# Designing a minibinder for an Ancylobacter DUF3572 family protein

The target is a DUF3572 family protein from Ancylobacter.

Target sequence: MLDPRPINRDRAEWIAIAVLGSIAKDPSRLERFLTVTGIAPRAVRVLADDERFLAGVVDYVAEDPALVAIILSELSLHPADLSMAQYALRKPKREEPSSNVVRLPIPPRRVK

Starting binder sequence: MSEEEEFELFLRIYKELEATYKSFPPELREVVEAILEILMRKFRRMKAMRRLALRKRKKAAKAA

Co-folded model of the target and the binder:
């Protein structure tokens, strides 16, 4: 069955956090993650809500095919889920159609 | 994956980490403790957002 939610930042964030937890399950994997990414152990807690940190977690896994296989198996995720999370978290927030993007000349109710 | 399946996955990860992390070197134990907190904090935020969305739906339905 296709995932009915093609891009969802909340789901992407959840996947990234679950992936981080799966990395932490093995002390050798956790140590390697911190060494390769250069993240100080104390910084993990501070960075928890930072989308750049979460994107880095997913990117780290995506670059290691053996780790991808382990993570997908442990989390019962599809490769597309990981790719979607990577995409959603790495993209700078594009101007959404409903945000200040404008073909609309002026907000109709507000004067300047 | 459904929200209930995501919650069950979270509990499994949480439980496994909590059961094993004390055997880790001290620096890694601190990281796992932070990850456990991250897992719980995200879950609480999602529950809070769902509760607010349910209130808004009830309010909108009542107004209709």
């Amino acid at each position: 069955m296709l995932d009915p939610r093609p891009i969802n930042r909340d789901r992407a964030e959840w996947i990234a956090i679950a992936v981080l937890g799966s990395i932490a399950k093995d002390p050798s994997r956790l140590e390697r993650f911190l060494t390769v990414t250069g993240i100080a152990p104390r910084a993990v807690r501070v960075l928890a809500d930072d989308e750049r940190f979460l994107a880095g977690v997913v990117d780290y896994v995506a670059e290691d095919p053996a780790l991808v296989a382990i993570i997908l198996s442990e989390l019962s995720l599809h490769p597309a889920d990981l790719s979607m999370a990577q995409y959603a978290l790495r993209k700078p927030k594009r101007e959404e159609p409903s945000s200040n993007v404008v073909r609309l000349p002026i907000p109709p109710r507000r004067v300047k | 994956m459904s929200e209930e399946e995501e919650f069950e996955l979270f509990l499994r990860i949480y439980k496994e980490l909590e059961a094993t992390y004390k055997s880790f070197p001290p620096e890694l134990r601190e990281v796992v403790e932070a990850i456990l907190e991250i897992l719980m904090r995200k879950f609480r935020r999602m529950k809070a957002m769902r509760r607010l969305a349910l209130r808004k739906r009830k309010k909108a339905a009542k107004a209709a």

All structures here, and all verdicts on whether a substitution strengthens, weakens or maintains binding, are computed rather than measured.

## Trial 1: L17W/I38Y

Binder Leu17 rests against target Ala24 and Lys25, and binder Ile38 against target Ile17 and Ala48. What happens when both become large aromatics?

Predicted binding is far weaker, so the starting design remains the current lead. Trp17 additionally reaches target Leu20 and Gly21, hydrogen bonding to the glycine backbone, while Tyr38 trades target Ile17 for Leu54. One or both rings may be too bulky for the helices to sit comfortably.

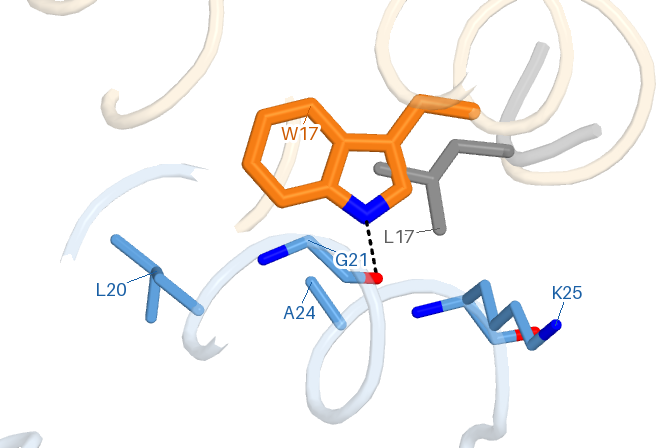
L17W is shown with the old side chain in gray, the new one in orange, and target Leu20, Gly21, Ala24 and Lys25 in blue. In every panel, a dashed line is a polar contact in that particular model; the text follows the consensus of the predictions, so the two can differ.

## Trial 2: F10W/L28Y/V32M/M46F

Binder Phe10 and Met46 touch target Trp14. Binder Leu28 meets target Pro27, Leu30 and Glu31, and binder Val32 grazes target Ala24 and Leu30. How does enlarging them all fare?

The design underperforms badly in silico and is dropped. Trp10 adds target Ile15 and Ala18, Tyr28 swaps target Pro27 for Leu34, Met32 settles on target Ala24, and Phe46 keeps target Trp14. Overfilling is plausible, though no single substitution can be blamed.

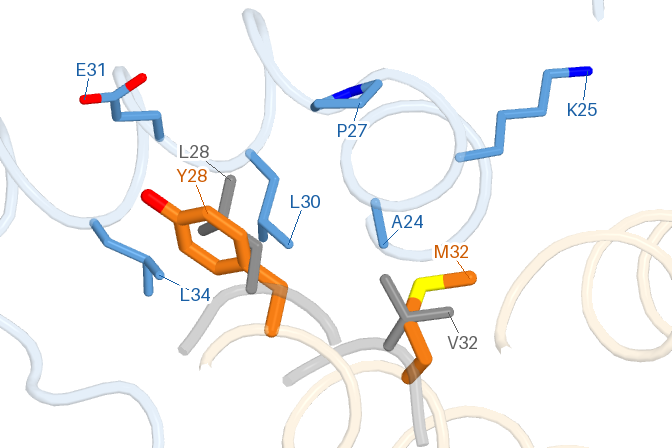
L28Y and V32M appear with target Ala24, Pro27, Leu30, Glu31 and Leu34.

## Trial 3: V31A

Binder Val31, in the second helix, nestles among target Leu30, Leu34, Pro41 and Val44. What does trimming it to alanine do?

V31A is expected to enhance affinity, and this design becomes the current lead. Ala31 retains only target Pro41, while binder Lys42 gains a hydrogen bond to the backbone of target Asp10. The smaller side chain may let the helix seat more favorably despite touching less.

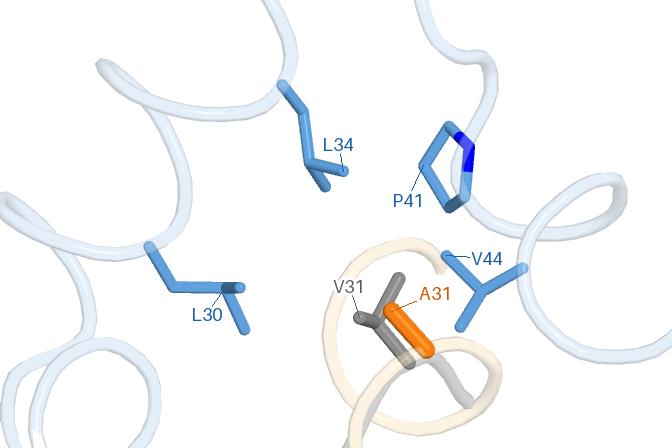
V31A is drawn among target Leu30, Leu34, Pro41 and Val44.

## Trial 4: E37D/I38L/L39I/K42Q

Binder Glu37 forms a salt bridge with target Arg45, and binder Ile38 and Leu39 share target Ile17. Binder Lys42 pairs with target Asp10 and Glu13 and lies along Trp14 and Ile17. Does reworking this stretch matter?

Predicted binding is about the same, and the current lead stays. Leu38 and Ile39 preserve the hydrophobic contacts, but Asp37 loses its partner and Gln42 keeps only target Ile17. The lost salt bridges appear dispensable in this combination.

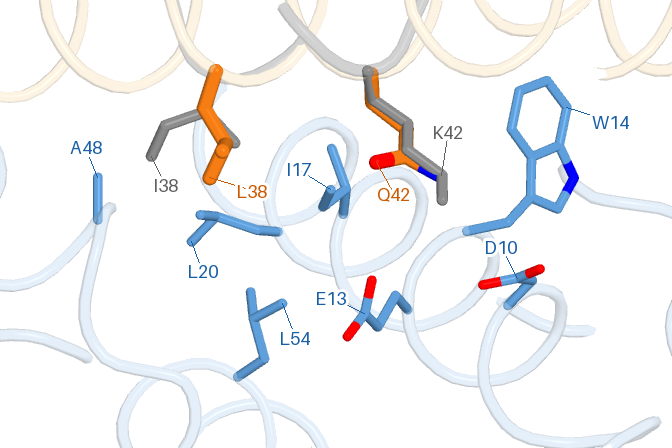
K42Q and I38L are shown with target Asp10, Glu13, Trp14, Ile17 and Ala48.

## Trial 5: R12N/I13T/E16Y/A31L

In the binder, Arg12 skims target Glu74, Ile13 covers target Ala18 and Gly21, Glu16 pairs with target Lys25, and Ala31 touches target Pro41. What follows from replacing all four?

The result is a poorer predicted binder and is set aside. Asn12 has no stable contact, Thr13 shifts to target Gly21 and Lys25, and Tyr16 meets that lysine without a salt bridge. Leu31 restores the contacts valine had. Given trial 3, renewed bulk there is a reasonable suspect, although the other substitutions may contribute.

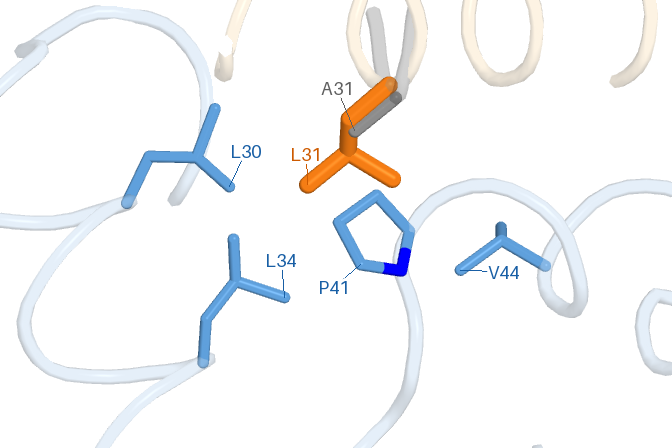
A31L appears beside target Leu30, Leu34, Pro41 and Val44.

## Trial 6: L9I/R45Y

Binder Leu9 contacts target Trp14 and Leu75, whereas binder Arg45 has no lasting partner. What do isoleucine and tyrosine bring?

Expected affinity is essentially unchanged, so the pair is not adopted. Ile9 keeps the same neighbors, and Tyr45 leans on target Asp10 and hydrogen bonds to it. That bond may only repay the cost of displacing water.

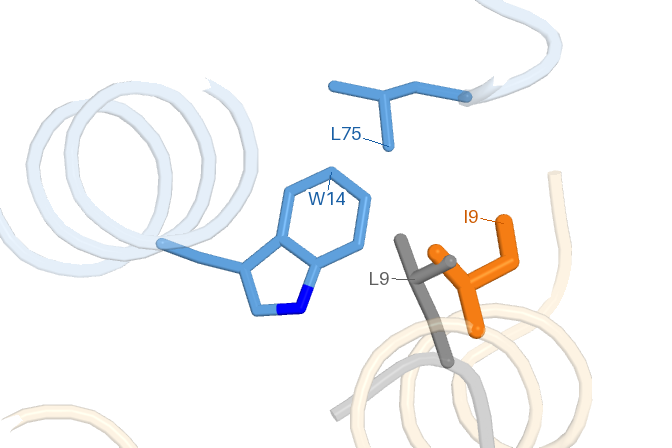
L9I is shown with target Trp14 and Leu75.

## Trial 7: E3P/E6L

Early in the binder's first helix, Glu3 makes no regular contact, while Glu6 pairs with target Arg11 and touches target Trp14. How does replacing both acids turn out?

It brings a predicted loss, and the current lead stands. Pro3 stays off the interface, and Leu6 keeps target Trp14 without the salt bridge. Binder Leu9 also slips off that tryptophan. Proline might alter the start of the helix, or leucine might suit this polar edge poorly.

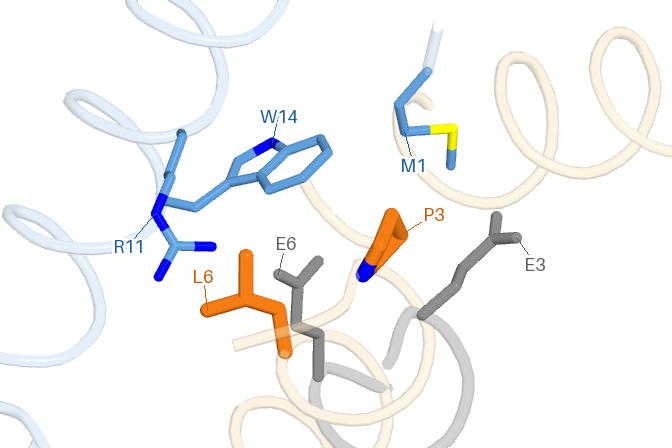
E6L and E3P are drawn with target Met1, Arg11 and Trp14.

## Trial 8: F10L/T20V/K42R/R45Y

Binder Phe10 lies against target Trp14, Ile17 and Ala18, and binder Lys42 engages target Asp10 and Glu13. Binder Thr20 and Arg45 lack stable contacts. Where does this combination land?

Predicted binding is stronger, and all four substitutions enter the current lead. Leu10 touches target Ala18, Val20 brushes target Lys25, Arg42 preserves lysine's interactions, and Tyr45 hydrogen bonds to target Asp10. Less bulk at position 10, or arginine's broad charged group between the acids, could explain the gain, but neither is tested alone.

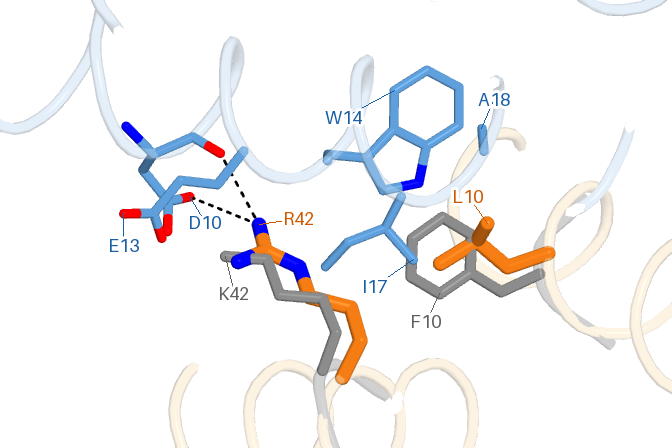
K42R and F10L appear with target Asp10, Glu13, Trp14, Ile17 and Ala18.

## Trial 9: L9I/A64Q

Binder Leu9 still touches target Trp14 and Leu75, and the binder's terminal Ala64 has no consistent contact. What is the effect of changing them together?

The design outperforms the current lead in silico and replaces it. Ile9 keeps leucine's partners, Gln64 remains free, and binder Arg12 gains a hydrogen bond to the backbone of target Glu74. A subtle helix adjustment is possible, but L9I was part of a neutral pair in trial 6, so the cause is uncertain.

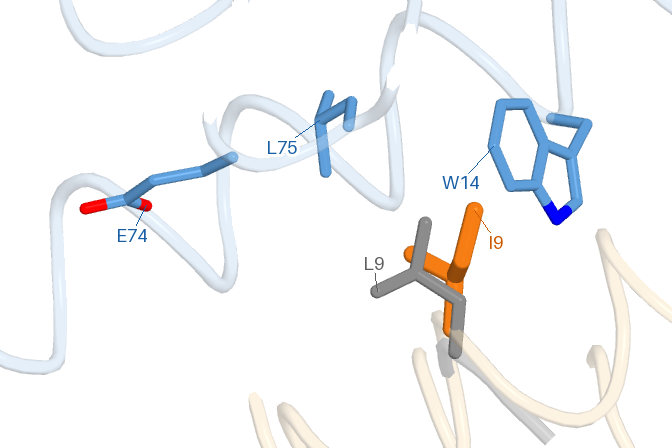
L9I is drawn beside target Trp14, Glu74 and Leu75.

## Trial 10: L10F/L17D/E27D/I35V

In the binder, Leu10 contacts target Trp14 and Ala18, Leu17 meets target Ala24 and Lys25, Glu27 touches target Pro41, and Ile35 covers target Leu20 and Ala24. How does the interface respond?

A large predicted loss rules this set out, and the binder shifts position. Phe10 moves to target Lys25, Asp17 disengages, Asp27 nearly leaves target Pro41, and Val35 adds target Val44. Putting a charge in place of hydrophobic Leu17 is a likely contributor.

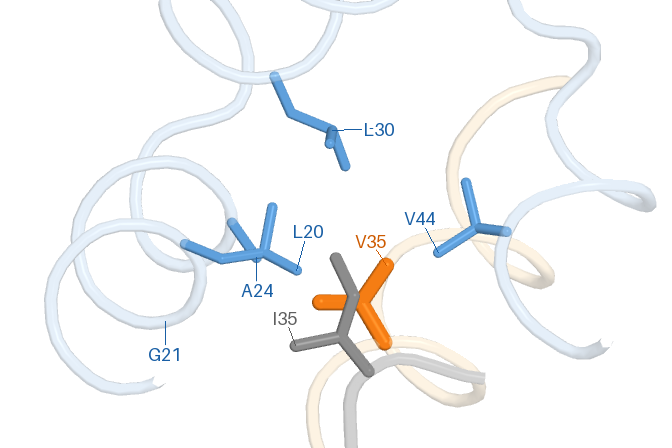
I35V is shown among target Leu20, Gly21, Ala24, Leu30 and Val44.

## Trial 11: E6D/L17V/A31E/Y45F

The binder's Glu6 pairs with target Arg11, its Leu17 rests on target Ala24 and Lys25, its Ala31 meets target Pro41, and its Tyr45 bonds to target Asp10. What comes of these substitutions?

Together they are expected to reduce affinity, and none is kept. Asp6 and Val17 retain their partners, Phe45 loses the hydrogen bond, and Glu31 reaches target Leu34, Val44 and the Arg42 backbone. A larger, charged residue probably suits that hydrophobic patch poorly, though its effect is not isolated.

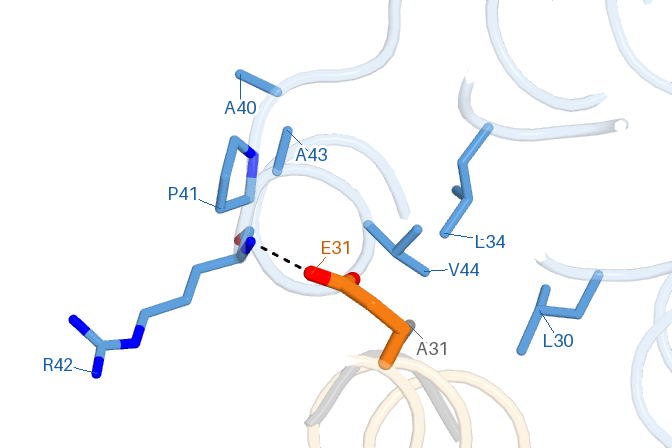
A31E appears with target Leu30, Leu34, Pro41, Arg42 and Val44.

## Trial 12: I38L

Binder Ile38 sits against target Ile17 and Ala48. Does moving its side-chain branch make a difference?

Predicted affinity holds level, leaving the current lead in place. Leu38 touches the same residues, suggesting that this site accepts either aliphatic shape.

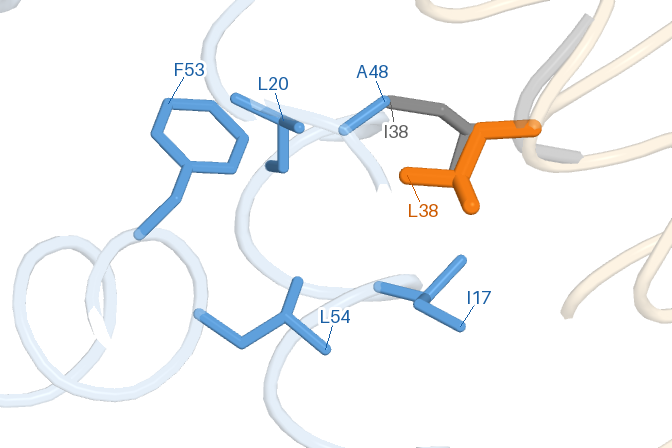
I38L is drawn with target Ile17, Leu20, Ala48, Phe53 and Leu54.

## Trial 13: Y21R/I38L

Binder Tyr21 has no persistent target contact. What if it becomes arginine while binder Ile38, beside target Ile17 and Ala48, again becomes leucine?

The variant roughly ties in silico and is not carried forward. Arg21 finds no partner and Leu38 preserves the packing, so position 21 probably contributes little to the interface.

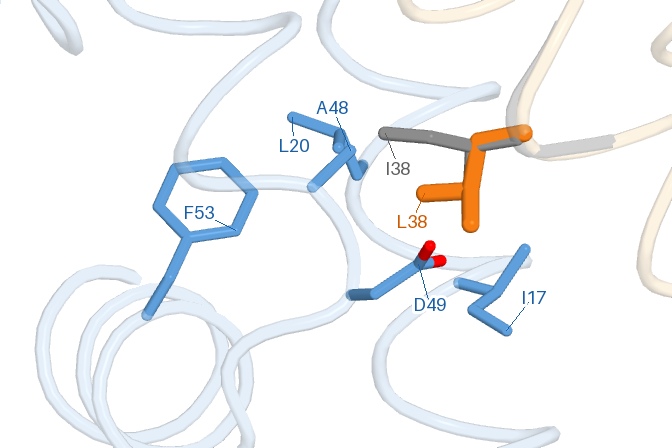
I38L is shown near target Ile17, Leu20, Ala48, Asp49 and Phe53.

## Trial 14: E6R/E27L/A34L/Y45T

In the binder, Glu6 pairs with target Arg11, Glu27 touches target Pro41, Ala34 lies on target Val44 and Arg45, and Tyr45 bonds to target Asp10. How does this set compare?

Predicted binding is weaker, so the current lead is retained. Arg6 sits near the likewise positive target Arg11, Leu27 only grazes target Pro41, Leu34 adds target Arg42, and Thr45 loses contact. Charge repulsion and the missing tyrosine are plausible causes.

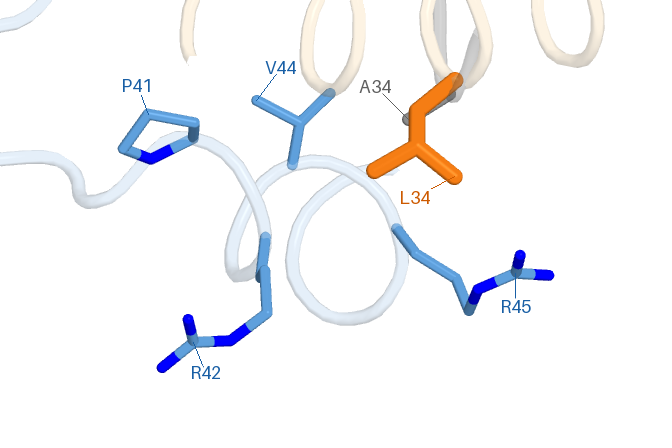
A34L appears beside target Pro41, Arg42, Val44 and Arg45.

## Trial 15: E27P/A34R

Binder Glu27, near the start of the second helix, touches target Pro41, and binder Ala34 faces target Val44 and Arg45. What do proline and arginine do here?

There is no clear predicted gain or loss, and neither is adopted. Pro27 makes only glancing contact, while Arg34 keeps alanine's partners. Position 34 seems to have room for a long side chain, perhaps because its tip can reach solvent.

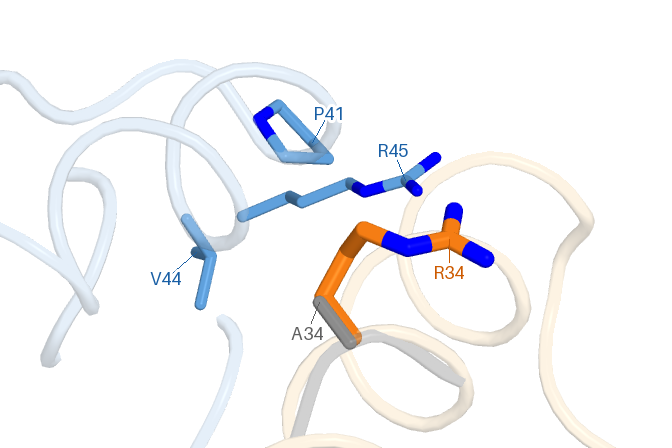
A34R is drawn with target Pro41, Val44 and Arg45.

## Trial 16: E6S/E33Q

Binder Glu6 engages target Arg11 and Trp14, while binder Glu33 brushes target Arg45. What happens when both become neutral and polar?

Modelled binding is comparable, and the current lead stays. Ser6 gives up the salt bridge but keeps its packing and backbone hydrogen bond with target Trp14, and Gln33 remains marginal. The bridge therefore looks optional, and its loss alone is unlikely to explain trial 7.

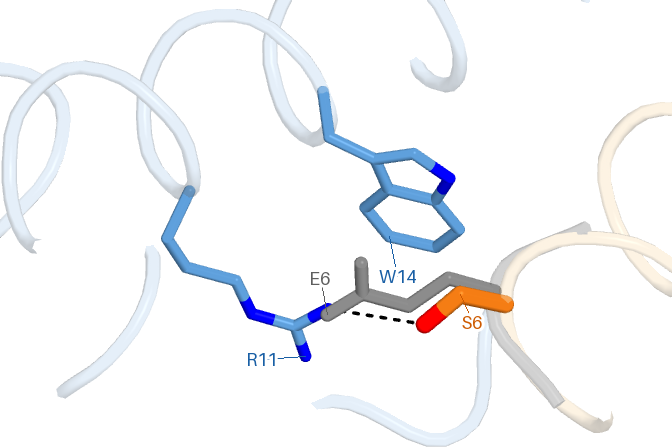
E6S is shown beside target Arg11 and Trp14.

## Trial 17: M1S/I9V/E37N/R42V

In the binder, Met1 touches target Ser76, Ile9 spans target Trp14 and Leu75, Glu37 pairs with target Arg45, and Arg42 engages target Asp10, Glu13, Trp14 and Ile17. What does shortening them all do?

It yields a poorer predicted binder, which is discarded. Ser1 and Asn37 lose contact, Val9 keeps only target Trp14, and Val42 only target Ile17. Similar losses at positions 37 and 42 were tolerated in trial 4, so reduced packing overall or valine's low helix propensity may matter here.

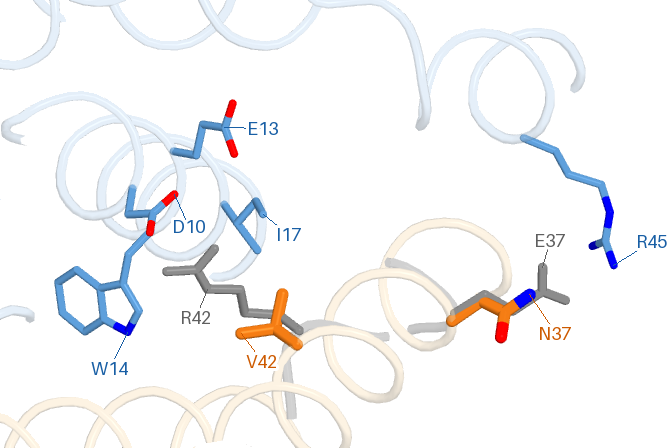
R42V and E37N appear with target Asp10, Glu13, Trp14, Ile17 and Arg45.

## The final design: L9I/F10L/T20V/V31A/K42R/R45Y/A64Q

The best design comes from trial 9 and includes the substitutions of trials 3 and 8. Its predicted binding is far stronger than the starting design's, and its interface is modelled with confidence.

Final binder sequence: MSEEEEFEILLRIYKELEAVYKSFPPELREAVEAILEILMRRFRYMKAMRRLALRKRKKAAKAQ

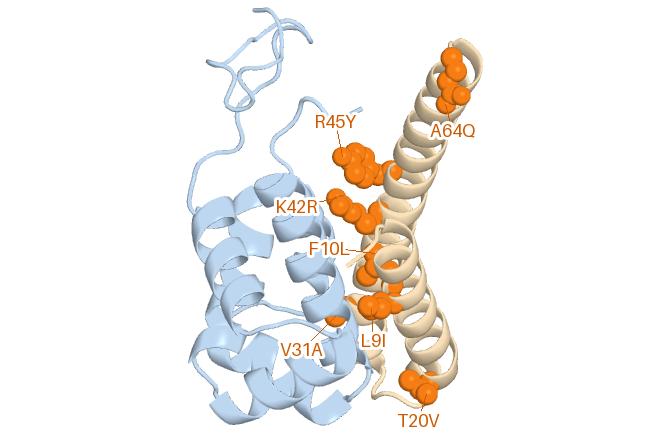
The final complex shows the target in pale blue and the binder in pale orange, with side chains that differ from the start as orange spheres.

## What this target wants from a binder

The predictions favor a hydrophobic face of moderately sized aliphatic residues. On the binder's first helix, Ile9, Leu10, Ile13 and Leu17 cover target Trp14, Ala18, Gly21, Ala24 and Leu75. On the second, Leu28, Ile35, Leu39 and isoleucine or leucine at 38 cover target Ile17, Leu20, Leu30 and Ala48. Small Ala31, facing target Pro41, is the only substitution to give a predicted gain on its own.

Around this face, the favored design places binder Arg42 by target Asp10 and Glu13, with binder Tyr45 also bonding to that aspartate, although their individual contributions are unresolved. Salt bridges from binder positions 6 and 37 appear optional, and positions 21 and 34 tolerate arginine.

The predictions disfavor combinations that crowd the hydrophobic face with large aromatics, replace binder Leu17, enlarge binder Ala31, put valine at binder positions 9 and 42, or set a positive charge beside target Arg11.